A minibinder against a Methanosarcinaceae DUF2099 protein

A glycine sat in a loop at the heart of this binding site, a residue with no side chain between a leucine and a methionine. The target was a DUF2099 family protein from Methanosarcinaceae, and the binder was a helical protein of 76 residues. All structures and outcomes here are a model's predictions, plausible but untested by experiment.

Target sequence: MTSEVTVNSAICGFKHKITGQLEGKKIITDIDTDCKKVATLAHMEIPKKETLNIKENYVMDQAKDACCSTCIVPAGVLHVCRMELGMLSKTLAKQSERVSIEFNEE

Starting binder: GVSEDELAQMFQRLQRPLLQRADDSEVVEQFAENYLAVQDGDESAIEEIARIMRNRGLPEQDIDRFVSLLRRALNQ

Predicted complex (target, then binder):
Amino acid sequence: MTSEVTVNSAICGFKHKITGQLEGKKIITDIDTDCKKVATLAHMEIPKKETLNIKENYVMDQAKDACCSTCIVPAGVLHVCRMELGMLSKTLAKQSERVSIEFNEE
Amino acid sequence: GVSEDELAQMFQRLQRPLLQRADDSEVVEQFAENYLAVQDGDESAIEEIARIMRNRGLPEQDIDRFVSLLRRALNQ
């Protein structure tokens, strides 16, 4: 089984499709993207224990040299990791549909 | 058996009560580390999870239910 999310980066105009699968002690992720910065993270082999906090986090470490400061792709990768690790229910994720940043008009 | 999704749902619901205080980030990490250890077959990590939940004041009903799910998942 694999986990999949789509990241809609509306401000910069890219959509990214992130897939992941837990294989032993690592989560193998792939990102389908037209963003050249995100493409440097297109394939990762993420040690599962390095996803549990932001300070010692493989995905955040890789992203800090690649992604813009407001990029939400690293969060997308980590949500895929949490689904593969059984820390985010696929049923509850489907019911929620999305995680979002909402710009308020006021 | 226990469905992986049922276990994930309960793990997810427990995060909010565990984060009640600003100094609890280490506790949440320890909880997650033990959860992964159970998945790797470490039965002693279940007792550590229960200890963490009790130390945070979670209801015994929630502790008993989560421990039961973890033990059943370990035995699959």

On the binder's first helix, Asp5 hydrogen bonded to target Ser89 and Thr91 and to the backbone of Lys90 and Thr91, while binder Ala8, Gln9, Phe11 and Gln12 lined the target from Gly86 to Leu92. On the second helix, Tyr35 and Gln39 bonded to the backbone of target Gly86 and Leu85, respectively. Binder Ala32 and Leu36 covered target Leu52, and binder Asp40 paired with target Lys48. This design was the initial reference.

The first mutant changed binder glutamate 4 to methionine and alanine 37 to aspartate, and the bottom line was improved predicted binding. Neither original residue had held a steady contact. Now Met4, on the first helix, lay against target Gly86, and Asp37, on the second, formed a salt bridge with target Lys49. Either the nonpolar cover or the charge pairing could have been responsible. Both changes entered the reference.

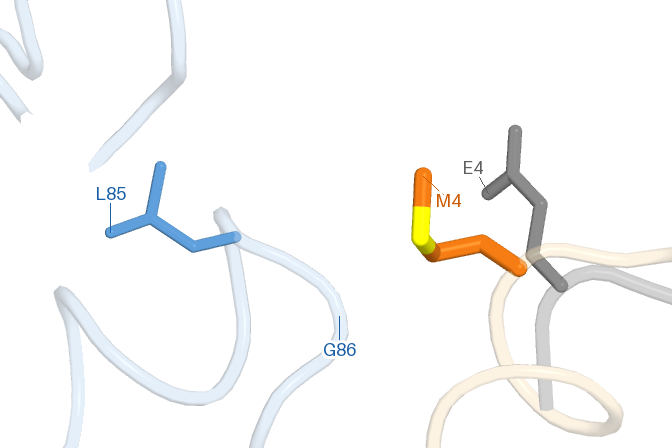
Glutamate 4 to methionine beside target Leu85 and Gly86, with the old side chain gray, the new one orange and target residues blue. In every panel, a dashed line is a polar contact in that particular model; the text counts only contacts that most of the models share.

Changing glutamine 9 to alanine was about neutral for modelled binding. The glutamine had rested against target Ser89 and Leu92, which alanine hardly reached, so that packing was probably worth little. The reference kept Gln9.

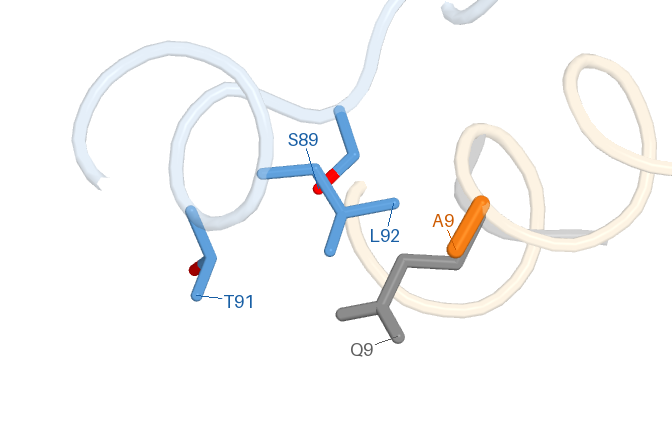
Glutamine 9 to alanine, with target Ser89, Thr91 and Leu92.

Swapped into the reference, glutamate 29 to valine boosted predicted binding. On the second helix, the glutamate had hydrogen bonded to target Asn53 but sat near the like charge of target Glu56. Valine gave up that bond and nestled against target Leu52 and Asn53, and binder Glu33 also settled onto Leu52. Less repulsion and better cover for the leucine plausibly outweighed the lost bond. Val29 was carried forward.

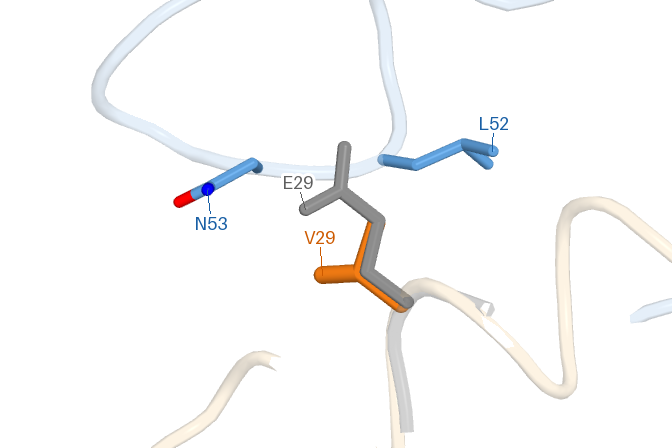
Glutamate 29 to valine, with target Leu52 and Asn53.

Aspartate 5 to serine seemed to diminish computed affinity greatly. The hydrogen bonds to target Ser89, Lys90 and Thr91 disappeared, leaving only a glancing touch. A carboxylate suits a cluster of hydroxyls and backbone amides at the start of a helix, and the short, neutral serine apparently could not stand in for it. Asp5 stayed.

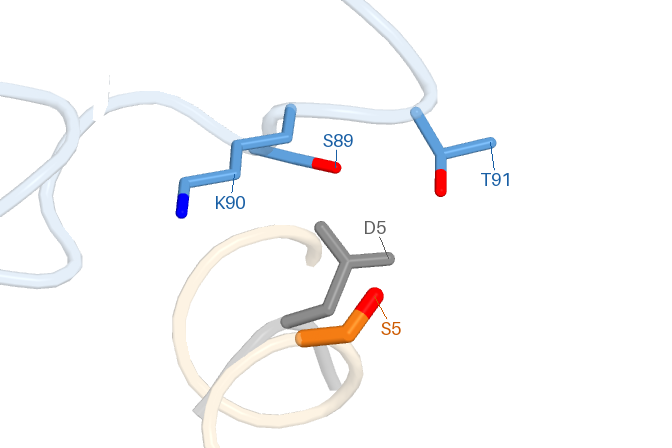
Aspartate 5 to serine, with target Ser89, Lys90 and Thr91.

Alanine 8 to asparagine pushed predicted binding steeply downward. Asparagine still met target Gly86 and Ser89, and binder Ala32 gained contact with target Met87. However, binder Met4 came off the glycine and Asp5 lost its bonds to the target backbone. The larger side chain probably did not fit this close approach and displaced its neighbours. It was dropped.

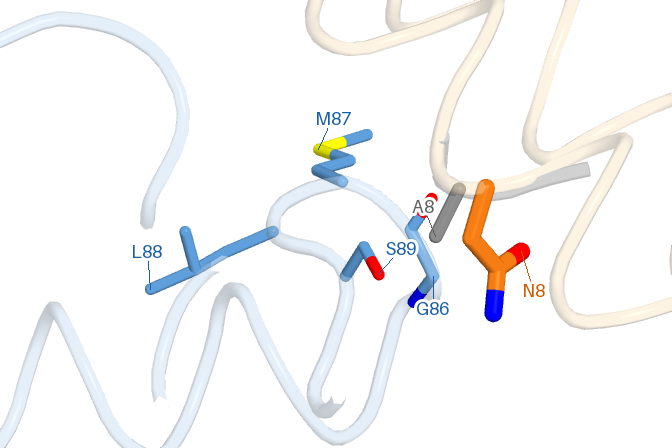
Alanine 8 to asparagine, with target Gly86, Met87, Leu88 and Ser89.

Relative to the reference, leucine 7 to isoleucine, glutamine 12 to lysine and leucine 36 to phenylalanine together seemed to strongly disfavor the modelled complex. Position 7 only grazed target Gly86 either way. Lys12 kept contact with target Leu92 but lost Leu88 and the bond to the Ser89 backbone. Phe36 added target Lys49 to the leucine's contacts, while binder Val29 came away from target Leu52 and Asn53. Despite some new contacts elsewhere, the missing bond or the bulky ring may have been costly. None of the changes was kept.

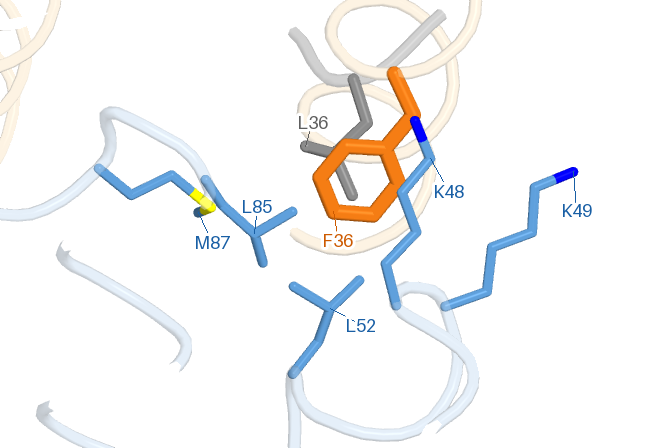
Leucine 36 to phenylalanine, with target Lys48, Lys49, Leu52, Leu85 and Met87.

For leucine 7 to methionine, glutamine 15 to glutamate and alanine 73 to tyrosine, the upshot was better predicted binding. Gln15, on the first helix, had had no stable partner, whereas Glu15 formed a salt bridge with target Arg82. Met7 still only skimmed target Gly86, and position 73, on the fourth helix, stayed out of the interface. The salt bridge was the likeliest cause, though it was not tested alone. All three changes joined the reference.

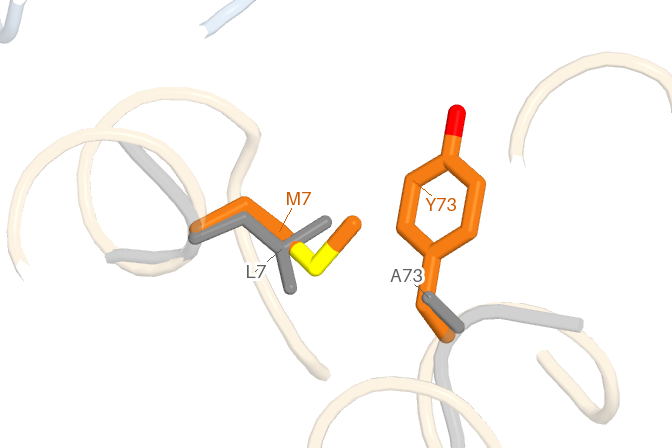
Leucine 7 to methionine and alanine 73 to tyrosine, with no target residue near enough to draw.

Changing serine 44 to glutamate and arginine 56 to tyrosine was essentially neutral for computed binding. Both positions lay on the third helix and had no lasting contact with the target before or after. The reference stood.

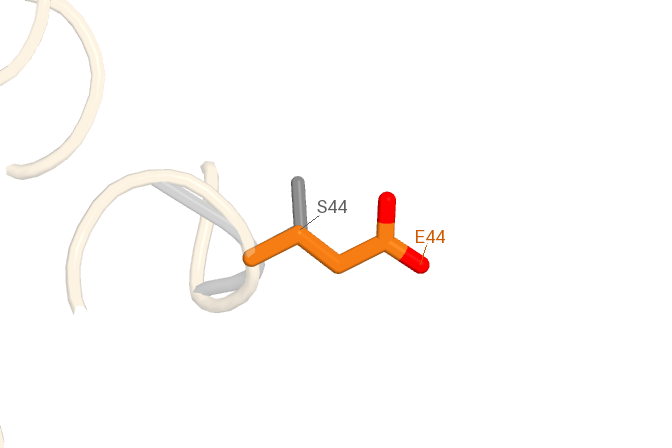
Serine 44 to glutamate, with no target residue close enough to show.

Placed in the reference, glutamine 9 to leucine did not appreciably alter predicted binding. Leucine lay against target Ser89 and Leu92 as glutamine had, and binder Gln12 picked up target Met87. A greasier side chain here apparently offered no advantage, and it was not adopted.

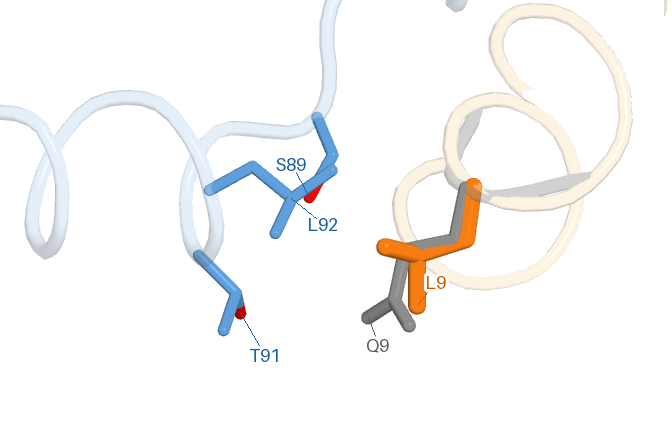
Glutamine 9 to leucine, with target Ser89, Thr91 and Leu92.

Aspartate 5 to histidine with alanine 8 to glycine appeared to cut modelled affinity sharply. Histidine still hydrogen bonded to target Ser89 and Thr91, but no longer to the backbone of Lys90 and Thr91. Glycine, lacking alanine's methyl group, gave up most of the packing against target Gly86, Leu88 and Ser89, and may also have loosened the helix. Either change could have done the damage, and both were discarded.

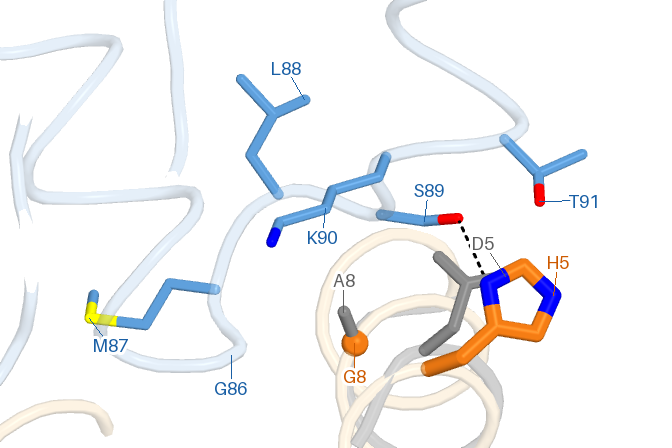
Aspartate 5 to histidine and alanine 8 to glycine, with target Gly86 through Thr91.

Methionine 7 to asparagine with phenylalanine 11 to methionine drove predicted binding far down. The contacts did little to explain this, since position 7 still brushed target Gly86 and position 11 still met target Met87. Perhaps the aromatic ring covered that methionine better, or asparagine, a poor helix former, unsettled the first helix. The reference was unchanged.

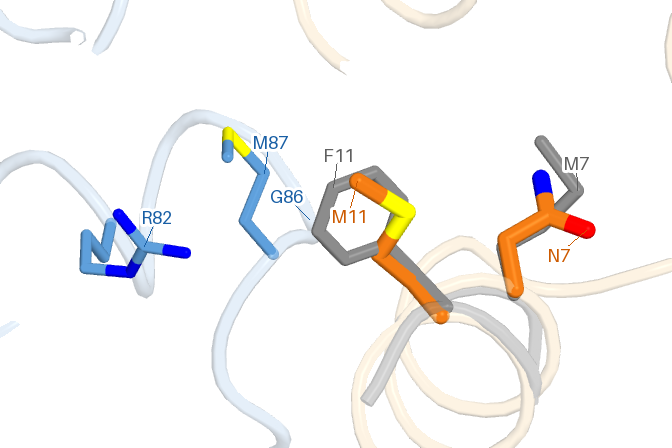
Phenylalanine 11 to methionine and methionine 7 to asparagine, with target Arg82, Gly86 and Met87.

Compared with the reference, glutamine 12 to isoleucine, valine 29 to methionine and aspartate 40 to threonine were predicted to disfavor complex formation heavily. Ile12 lay along target Met87, Leu88 and Ser89, but its side chain could not make glutamine's bond to the backbone. Thr40 lost the salt bridge to target Lys48, while Met29 kept valine's partners. The lost polar contacts were the natural suspects, and the mutant was set aside.

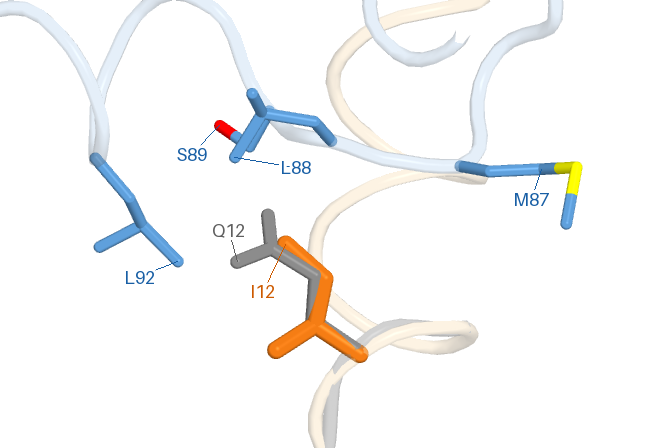
Glutamine 12 to isoleucine, with target Met87, Leu88, Ser89 and Leu92.

The net result of aspartate 5 to lysine, glutamate 33 to arginine and aspartate 40 to threonine was much poorer computed binding. Lys5 lost all of the aspartate's hydrogen bonds, Thr40 again gave up the pairing with target Lys48, and Arg33 stayed on target Leu52. Given the earlier serine result, position 5 might have accounted for the fall, but the other changes could have contributed. None was retained.

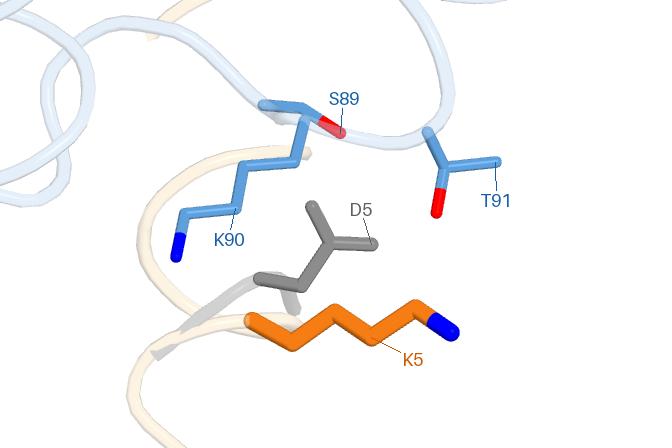
Aspartate 5 to lysine, with target Ser89, Lys90 and Thr91.

The glutamate 60 to glutamine change made no real difference to predicted binding. Neither side chain engaged the target from this spot on the fourth helix, so the reference kept its glutamate.

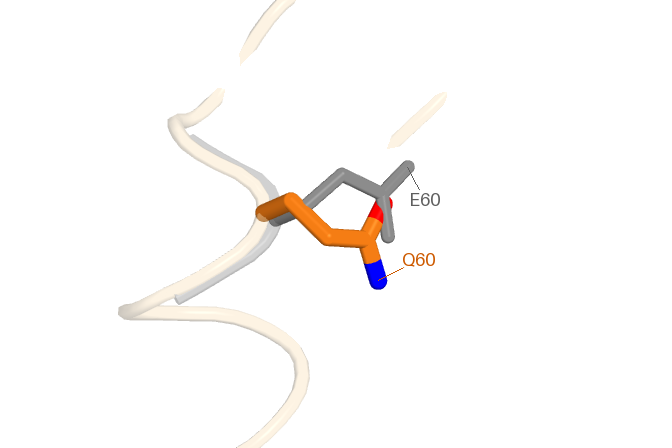
Glutamate 60 to glutamine, with no target residue within drawing range.

Introduced into the reference, glutamine 9 to histidine and glutamine 12 to threonine impaired modelled binding. His9 lost target Leu92 and scarcely reached Ser89. Thr12 kept a bond to the backbone of target Ser89, added another to that of Met87, and leaned on Leu92 instead of Leu88. Since position 9 had tolerated other changes, suspicion fell on the threonine, although histidine could not be cleared. Extra hydrogen bonding did not rescue the pair, and both glutamines stayed.

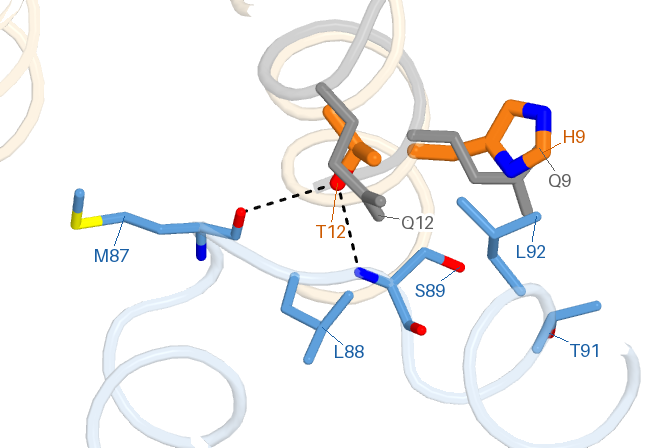
Glutamine 12 to threonine and glutamine 9 to histidine, with target Met87, Leu88, Ser89, Thr91 and Leu92.

Glutamine 9 to leucine, arginine 65 to glutamate and serine 68 to alanine seemed to leave expected affinity intact. Leu9 again preserved the packing against target Ser89 and Leu92, and the other two positions, on the fourth helix, remained outside the interface. The reference stood.

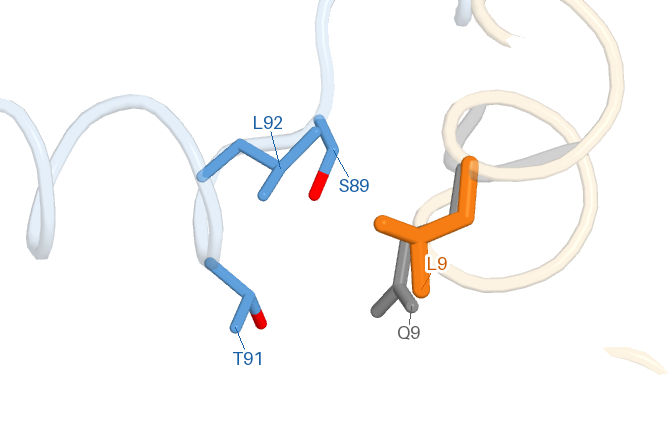
Glutamine 9 to leucine, beside target Ser89, Thr91 and Leu92.

Methionine 7 to leucine, glutamine 9 to leucine and glutamine 61 to serine basically moved predicted binding nowhere. Leu9 held target Ser89 but let go of Leu92, position 61 had no steady partner, and Leu7 skirted target Gly86 as methionine had. This suggested that Met7 had added little when it arrived with Glu15 and Tyr73. These changes were not taken up.

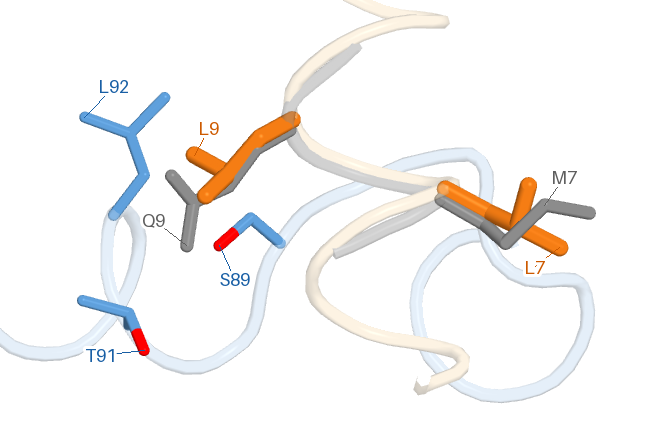
Glutamine 9 to leucine and methionine 7 to leucine, with target Ser89, Thr91 and Leu92.

The best design thus carried Met4, Met7, Glu15, Val29, Asp37 and Tyr73. It was predicted to bind far better than the starting design, and its interface was modelled with confidence.

Final binder: GVSMDEMAQMFQRLERPLLQRADDSEVVVQFAENYLDVQDGDESAIEEIARIMRNRGLPEQDIDRFVSLLRRYLNQ

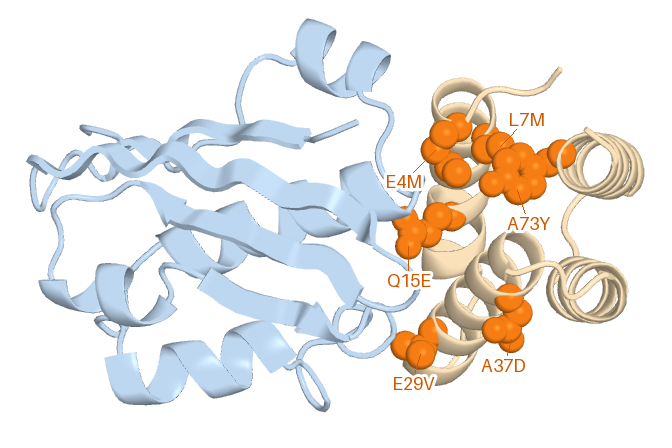
The final complex, with the target pale blue, the binder pale orange and side chains that differ from the start as orange spheres.

Overall, the predictions favored a first helix fitted closely to the target from Gly86 to Thr91. The clearest preferences were aspartate at binder position 5, to accept hydrogen bonds from hydroxyls and backbone, and a small alanine at 8. Phenylalanine at 11 over target Met87 and glutamine at 12 reaching the target's Ser89 backbone also looked worth keeping, although they were only replaced alongside other changes. On the second helix, valine was preferred to glutamate at 29, joining binder Ala32 and Leu36 around target Leu52. Binder Tyr35 and Gln39 held the target backbone but were never varied.

The favored designs also put methionine at 4 over target Gly86, and acidic side chains at 15, 37 and 40 opposite target Arg82, Lys49 and Lys48, though none of these was tested alone. Position 9 accepted alanine or leucine, and changes confined to the third or fourth helix made little difference. The predictions argued most firmly against replacing binder Asp5 or enlarging Ala8, and more tentatively against glycine at 8, asparagine at 7, a bulky ring at 36 or loss of the charge at 40.